The target is a winged helix-turn-helix domain-containing protein from Bacteroidota.

Target sequence: MITEKLKNDVRTVLATLEEEGMMSVGELVYYTNLEEQDIMQVLAWLNEEKKVYLSSEKKRDCHVMLIY

Starting antibody Fv, numbered sequentially along each chain: VH: EVQLQQSGAELVKPGASVKLSCKASGYTFTKYRMYWVKQRPGQGPEWIGEINPRRDRTKFNEKFKSKATLTVDKSSSTAYIQLSSLTSEDSAVYYCSSPLPYNDDDEYEAYWGQGTTLTVSS VL: DVVMTQTPKFLLVSAGDRVTITCKASQSVSDYVAWYQQKPGQSPKLLIYYASDRYTGVPDRFTGSGYGTDFTFTISAVQAEDLAVYFCQQGYYAPITFGGGTKLEIK

Backbone model:
């Protein structure tokens, strides 16, 4: 189930990625002012929807790119 | 190798404007944001703002929003800061910095220019 | 803005001494804290990021720890070349803010 909060957070993250290009998770936290756990929830959803590429590296600096 | 080469020291009169430069080399200029930092003697640095050369997007510390203008010239890989209505409070060292959040080894990278000393003499 | 309160402002120590510098954030910044070294006449150099991760090439004597609001930076055995100003930086909330710095001098 997609909450209204999740929908808004997805919109925020997508807009940030469109403006800024590739970003780490830490940069997303900084530029969106969303909590890290909320960022991770958004990225999991976007990854399932095949809208983002997530680095396969297991570091907290995971890189995020939009898939067009 | 990554280099951020800043313009030379400036001595200016109160009320004037000055434009400082930061030339980048050794990486793809349009992929990474450029930050500007002010540091007065004996004080901690202050973040002025940033510019993303990809779309010329700027963000500012509200403290500096009316003082500073950030621009880039993509063809020369050069970032600029223009400081207006100068006062003695603007006397400081100004740094450009490019925090490259990723490299081929999955390591965080941070590069700083050598700094430009601005002196506003009343 | 998140205020980073750094203490002490000044340290005079002997080579081989252990140095401890603290930063307190005015609100939680998770582990999004960096520590910088700035030698006289030079630009800052990154030593520690994410509170405890050493930047490439930084000697083992430099360590960091903390989470939330309380952060500690330690030099386990100070060397003469460590003469510098050290400062913390939070990167969790915009705008990025820095501590006031700690000037380290060696007898």
């Amino acid at each position: 189930m997609i909450t209204e909060k999740l929908k808004n957070d997805v919109r925020t993250v997508l807009a940030t990625l469109e403006e800024e290009g590739m970003m780490s998770v830490g940069e997303l936290v900084y530029y969106t002012n969303l909590e890290e756990q909320d960022i991770m929830q958004v990225l999991a959803w976007l990854n399932e929807e095949k809208k983002v590429y997530l680095s396969s590296e297991k570091k907290r600096d995971c890189h995020v790119m939009l898939i067009y | 190798e990554v280099q951020l080469q800043q313009s030379g020291a400036e001595l200016v009169k109160p009320g004037a404007s000055v434009k400082l430069s930061c030339k980048a080399s050794g990486y793809t200029f349009t992929k990474y944001r450029m930050y500007w930092v002010k540091q007065r003697p004996g004080q901690g640095p202050e973040w002025i703002g940033e510019i993303n050369p990809r779309r010329d997007r700027t963000k500012f510390n509200e403290k500096f929003k009316s003082k500073a203008t950030l621009t880039v010239d993509k063809s020369s890989s050069t970032a600029y800061i223009q400081l207006s209505s100068l006062t003695s409070e603007d006397s400081a060292v100004y740094y450009c910095s490019s925090p490259l959040p990723y490299n081929d080894d999955d390591e965080y990278e941070a590069y700083w220019g050598q700094g430009t000393t601005l002196t506003v003499s009343s | 803005d998140v205020v980073m309160t750094q203490t002490p402002k000044f340290l005079l120590v002997s080579a081989g001494d252990r140095v401890t510098i603290t930063c307190k954030a005015s609100q939680s910044v998770s582990d999004y804290v960096a520590w910088y070294q700035q030698k006289p006449g030079q630009s800052p150099k990154l030593l520690i990021y994410y509170a405890s991760d050493r930047y490439t090439g930084v000697p083992d004597r430099f360590t960091g720890s903390g989470y939330g609001t309380d952060f500690t930076f330690t030099i386990s055995a100070v060397q003469a070349e460590d003469l510098a100003v050290y400062f913390c930086q939070q990167g969790y909330y915009a705008p990025i803010t820095f501590g006031g710095g700690t000037k380290l001098e060696i007898k």

All structures and outcomes here come from computed predictions, not from measurements.

What is the verdict on heavy-chain E50T: a help, a hindrance, or neither for binding?

Prediction: A hindrance. In the starting design, our baseline, Glu50 of CDR-H2 hydrogen-bonds to target Tyr31. Threonine is shorter and probably cannot reach that hydroxyl. The variant has no reliable pose, so Glu50 stays.

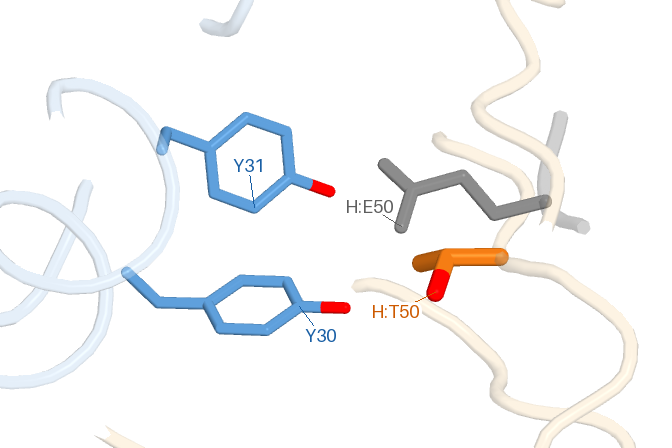
Heavy-chain E50T near target Tyr30 and Tyr31, with the old side chain gray, the new one orange and the target's residues blue. Here and below, any dashes link polar atoms that lie close in one sampled model; the text counts only contacts that most of the models share.

Tighter or looser binding after heavy-chain R33S?

Prediction: Looser. Arg33 of CDR-H1 forms a salt bridge with target Glu27, hydrogen-bonds to the target's Glu20 backbone and Tyr31, and rests against that tyrosine. Serine has neither the charge nor the length, which may be why its complex is uncertain.

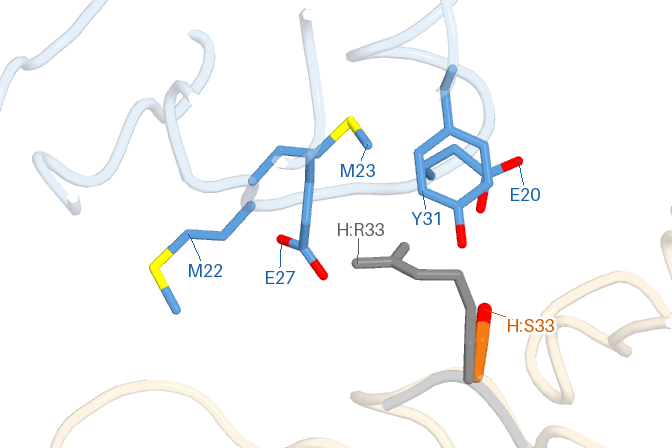
Heavy-chain R33S, laid onto the baseline pose, near target Glu20, Glu27 and Tyr31.

Before I order light-chain I96L, does it hurt binding?

Prediction: Yes, binding suffers. Ile96 of CDR-L3 lies against target Tyr30 and hydrogen-bonds to it through the backbone. Leucine differs only in branching, yet yields no dependable pose. The contacts do not explain this.

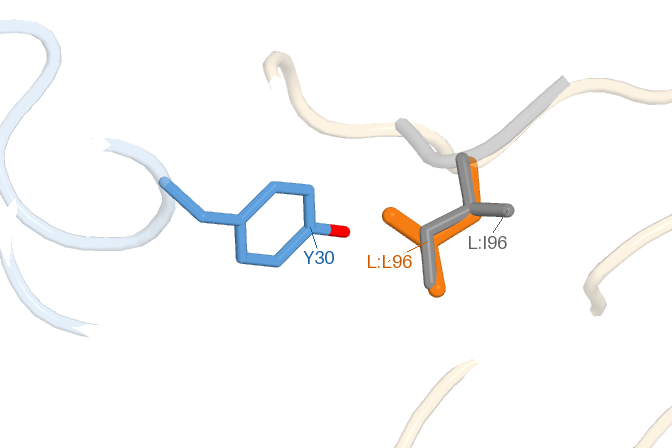
Light-chain I96L, laid onto the baseline pose, beside target Tyr30.

Is light-chain Y93D a help, a hindrance, or neither?

Prediction: A hindrance. Tyr93 of CDR-L3 only grazes target Tyr30 and Asn33, so there is little contact to lose. The variant's placement is unclear, perhaps because aspartate brings negative charge near target Glu35.

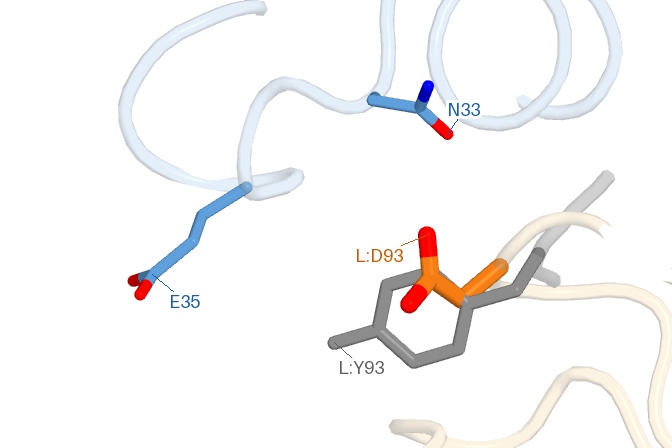
Light-chain Y93D near target Asn33 and Glu35.

Does light-chain Y32W tighten or loosen binding?

Prediction: It loosens it. Tyr32 of CDR-L1 sits against Gly26 and Val29 on a target helix and hydrogen-bonds to target Glu36. Tryptophan lacks the hydroxyl and may fit poorly, and no trustworthy pose emerges.

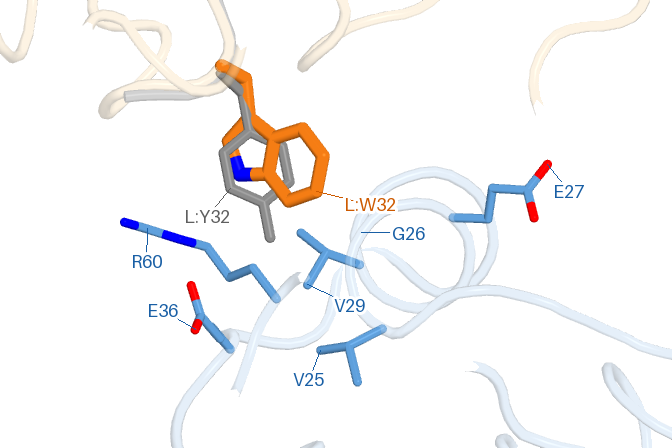
Light-chain Y32W among target Gly26, Val29 and Glu36.

If I order heavy-chain R33A, does binding suffer?

Prediction: Yes, it does. Alanine's methyl group can replace neither arginine's salt bridge to target Glu27 nor its hydrogen bonds. As with serine, the complex is left unresolved.

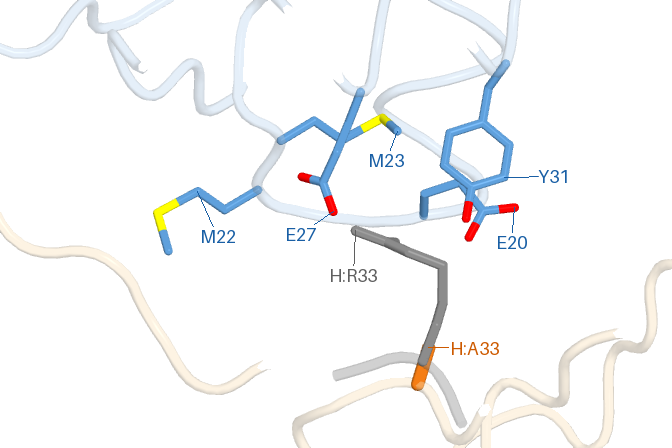
Heavy-chain R33A, laid onto the baseline pose, near target Glu20, Glu27 and Tyr31.

Would heavy-chain R57T help, hinder, or do neither?

Prediction: It hinders. Arg57 of CDR-H2 makes a salt bridge with target Glu20. The threonine variant cannot be placed with confidence, suggesting that this acidic helix needs a long, positive partner.

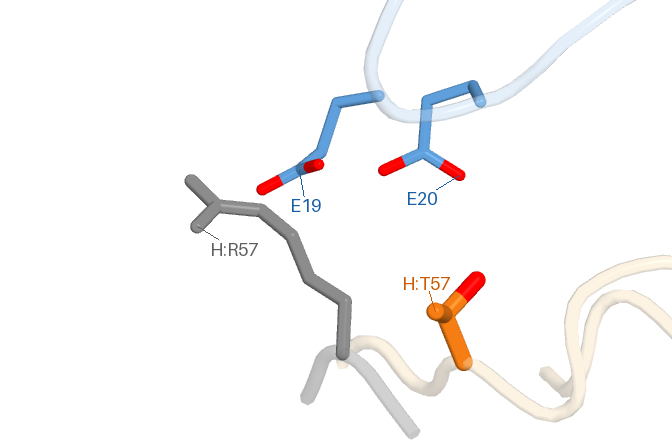
Heavy-chain R57T near target Glu19 and Glu20.

Tighter or looser with heavy-chain R33Y?

Prediction: Looser. Tyrosine offers bulk and a hydroxyl but cannot form the salt bridge with target Glu27, and the pose is again doubtful. Serine, alanine and tyrosine all lack arginine's charged tip, which seems to matter more than size. The baseline is still the starting design.

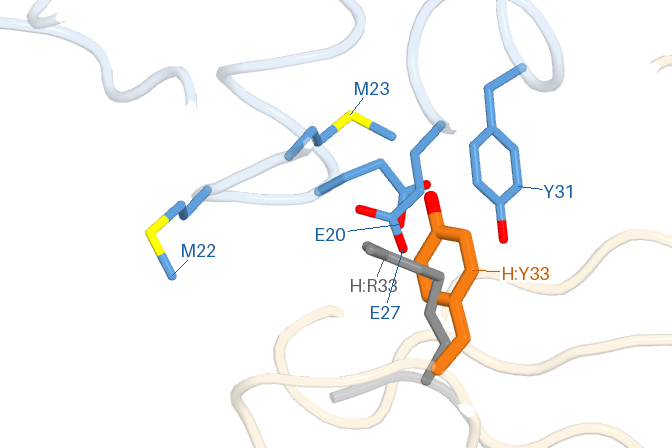
Heavy-chain R33Y, laid onto the baseline pose, near target Glu20, Glu27 and Tyr31.

Before light-chain Y93R goes on the order sheet, does it hurt binding?

Prediction: No, it helps greatly. Where tyrosine made glancing contact, arginine lies along target Asn33, hydrogen-bonds to its backbone and forms a salt bridge with target Glu35. Heavy-chain Leu100 also gains contact with target Glu27. Given the result with aspartate, charge pairing with this target loop is a likely cause. Y93R joins the baseline.

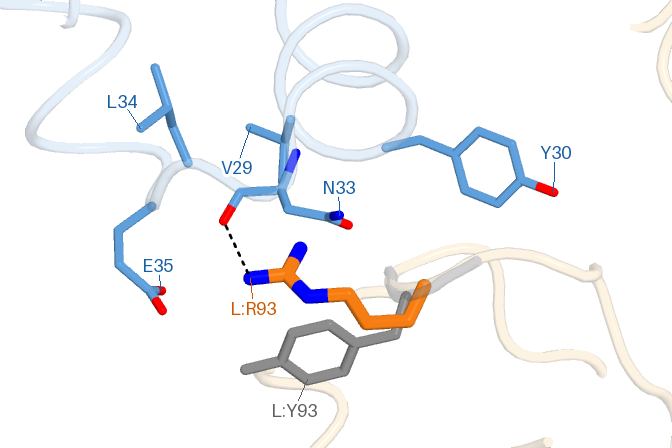
Light-chain Y93R near target Asn33, Leu34 and Glu35.

What about heavy-chain N52K + R55V: a help, a hindrance, or neither?

Prediction: A hindrance. In CDR-H2, Lys52 trades asparagine's hydrogen bonds with target Glu20 for a salt bridge. Val55 merely touches target Glu19, where arginine paired with both Glu18 and Glu19. Heavy-chain Arg33 and Glu50 gain contact with target Tyr30, but Arg33 loses its bridge to target Glu27. Lost charge pairing may outweigh the gains, though neither mutation can be blamed alone. The pair is dropped.

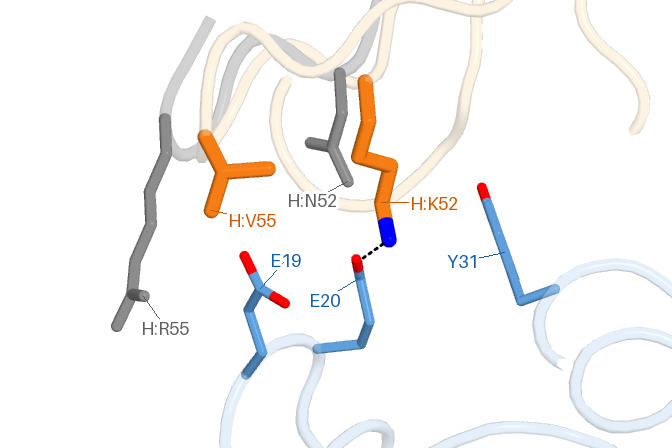
Heavy-chain N52K + R55V near target Glu19, Glu20 and Tyr31, with the old binder laid onto the new pose.

Is binding tighter or looser after light-chain G91M?

Prediction: Tighter. Gly91 of CDR-L3 hardly reaches target Tyr30, whereas methionine settles against it, plausibly filling space beside the ring. Heavy-chain Arg54 and Pro101 gain contacts with target Glu20 and His63, respectively, while heavy-chain Leu100 and Asp106 let go of target Glu27 and Ser55. G91M is carried forward.

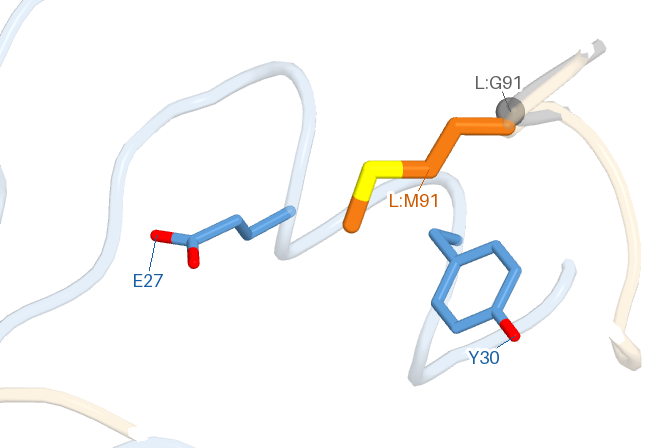
Light-chain G91M near target Glu27 and Tyr30.

Would ordering light-chain Y92L cost me any binding?

Prediction: Yes, a great deal. Tyr92 of CDR-L3 rests on target Val29 and by now hydrogen-bonds to target Glu35. Leucine only brushes target Val29 and Tyr30, and neighbouring light-chain Arg93 loses its hold on target Asn33. The tyrosine probably both grips the target and helps position this loop, and it stays.

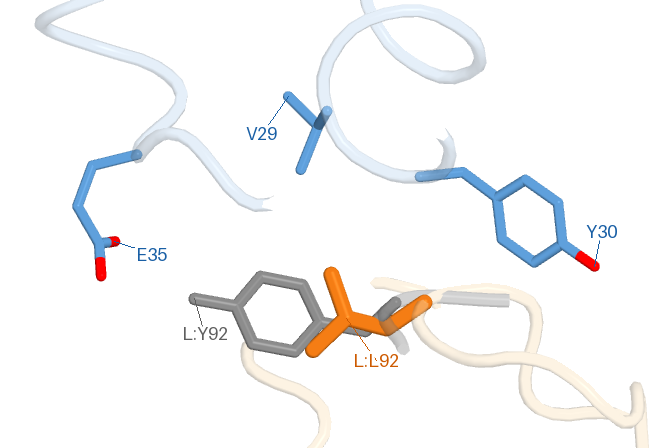
Light-chain Y92L near target Val29, Tyr30 and Glu35.

Your verdict on heavy-chain P101M + light-chain I96L: help, hindrance, or neither?

Prediction: A help. Pro101 of CDR-H3 touched target His63, while Met101 finds no consistent partner. Leu96 still lies against target Tyr30 but loses the backbone hydrogen bond. The pose shifts: heavy-chain Arg33 gains contact with target Glu27 and a hydrogen bond to target Tyr31, and heavy-chain Glu50 bonds to target Tyr30. Some bonds to the target's Glu18 and Glu20 backbone disappear.

The benefit may come from this repositioning. I96L alone fared worse on the starting design, but the background has changed, so neither mutation can take the credit. Both enter the baseline.

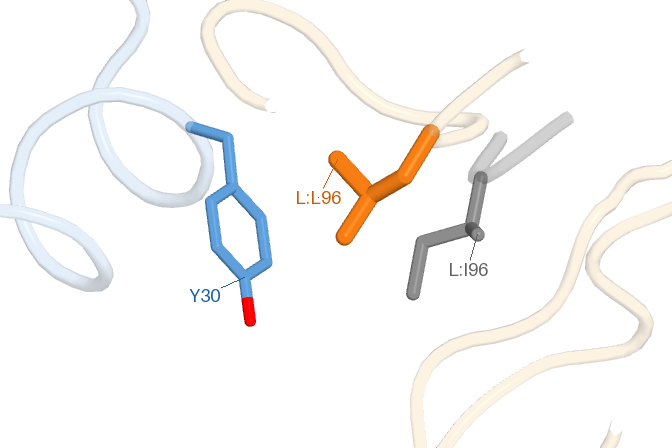
Light-chain I96L beside target Tyr30.

Tighter or looser after heavy-chain Y102H?

Prediction: Much looser. Tyr102 of CDR-H3 now leans on target Lys59, and histidine keeps no lasting contact with the target. Its smaller, more polar ring may cover the lysine's hydrocarbon stem poorly. The mutation is discarded.

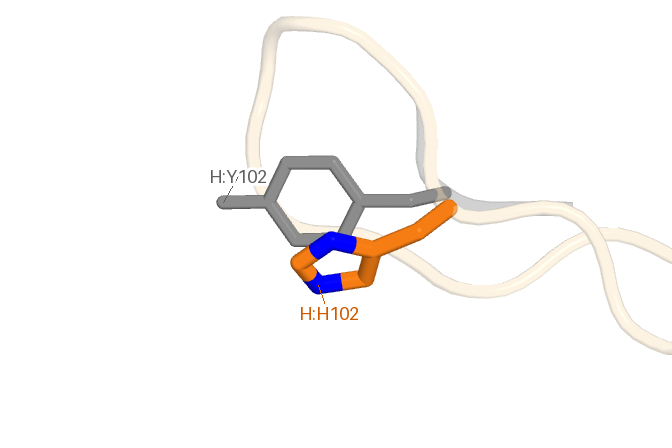
Heavy-chain Y102H, with the old binder laid onto the new pose and no target residue close enough to draw.

Before I order light-chain Y32L, is it harmful to binding?

Prediction: Yes, severely. Tyr32 covers target Gly26, Val29 and Glu36 and hydrogen-bonds to that glutamate. Leucine gives no credible pose. With both a larger and a smaller replacement faring worse, tyrosine's shape and hydroxyl appear to matter here.

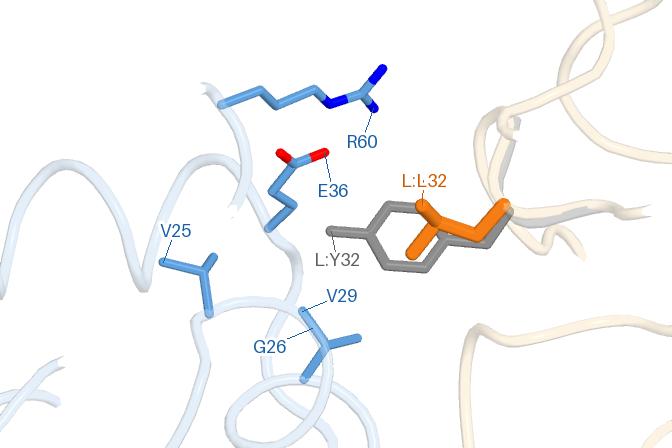
Light-chain Y32L, laid onto the baseline pose, among target Gly26, Val29 and Glu36.

Is heavy-chain Y102H + light-chain Y92N a help, a hindrance, or neither?

Prediction: A large hindrance. The pair removes the ring against target Lys59 and the ring that contacts target Val29 and Glu35 and hydrogen-bonds to Glu35 and the Glu36 backbone. The resulting complex is too uncertain to interpret. Y102H is already very costly alone, so asparagine's share is unknown. The baseline stands.

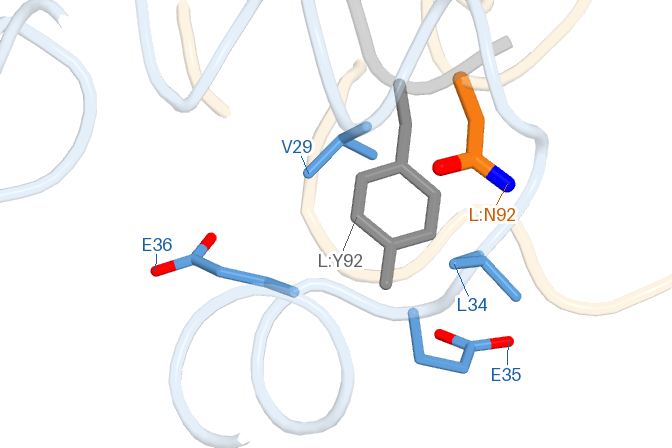
Light-chain Y92N near target Val29, Glu35 and Glu36.

The best design overall carries heavy-chain P101M and light-chain G91M + Y93R + I96L. It has a confidently modelled interface and is predicted to bind far better than the start.

Final sequences: VH: EVQLQQSGAELVKPGASVKLSCKASGYTFTKYRMYWVKQRPGQGPEWIGEINPRRDRTKFNEKFKSKATLTVDKSSSTAYIQLSSLTSEDSAVYYCSSPLMYNDDDEYEAYWGQGTTLTVSS VL: DVVMTQTPKFLLVSAGDRVTITCKASQSVSDYVAWYQQKPGQSPKLLIYYASDRYTGVPDRFTGSGYGTDFTFTISAVQAEDLAVYFCQQMYRAPLTFGGGTKLEIK

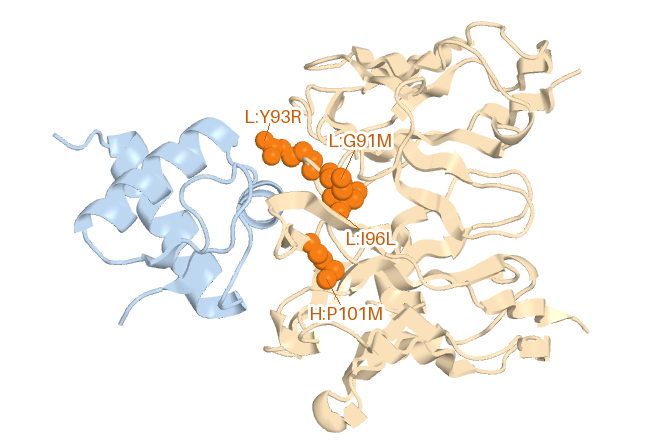
The final complex, with the target pale blue, the binder pale orange and the side chains that differ from the start as orange spheres.

So what does this target want from a binder?

The predictions favor long, positive side chains facing its glutamates: heavy-chain Arg33 at target Glu20 and Glu27, heavy-chain Arg57 at target Glu19 and Glu20, and light-chain Arg93 at target Glu35. Heavy-chain Asn52 and Arg55 add hydrogen bonds along the same acidic helix that Arg57 meets.

Around target Tyr30 and Tyr31, they favor heavy-chain Glu50 as a hydrogen-bond acceptor and hydrophobic side chains at light-chain positions 91 and 96, although Met91's direct contact is not evident in the final model. They also favor keeping three tyrosines: light-chain Tyr32 and Tyr92, which combine packing on target Val29 with hydrogen bonds to target Glu36 and Glu35, and heavy-chain Tyr102 against target Lys59.

They argue against neutralizing heavy-chain Arg33 or Arg57, shortening heavy-chain Glu50, putting an acid at light-chain position 93, or replacing those tyrosines, even with other rings.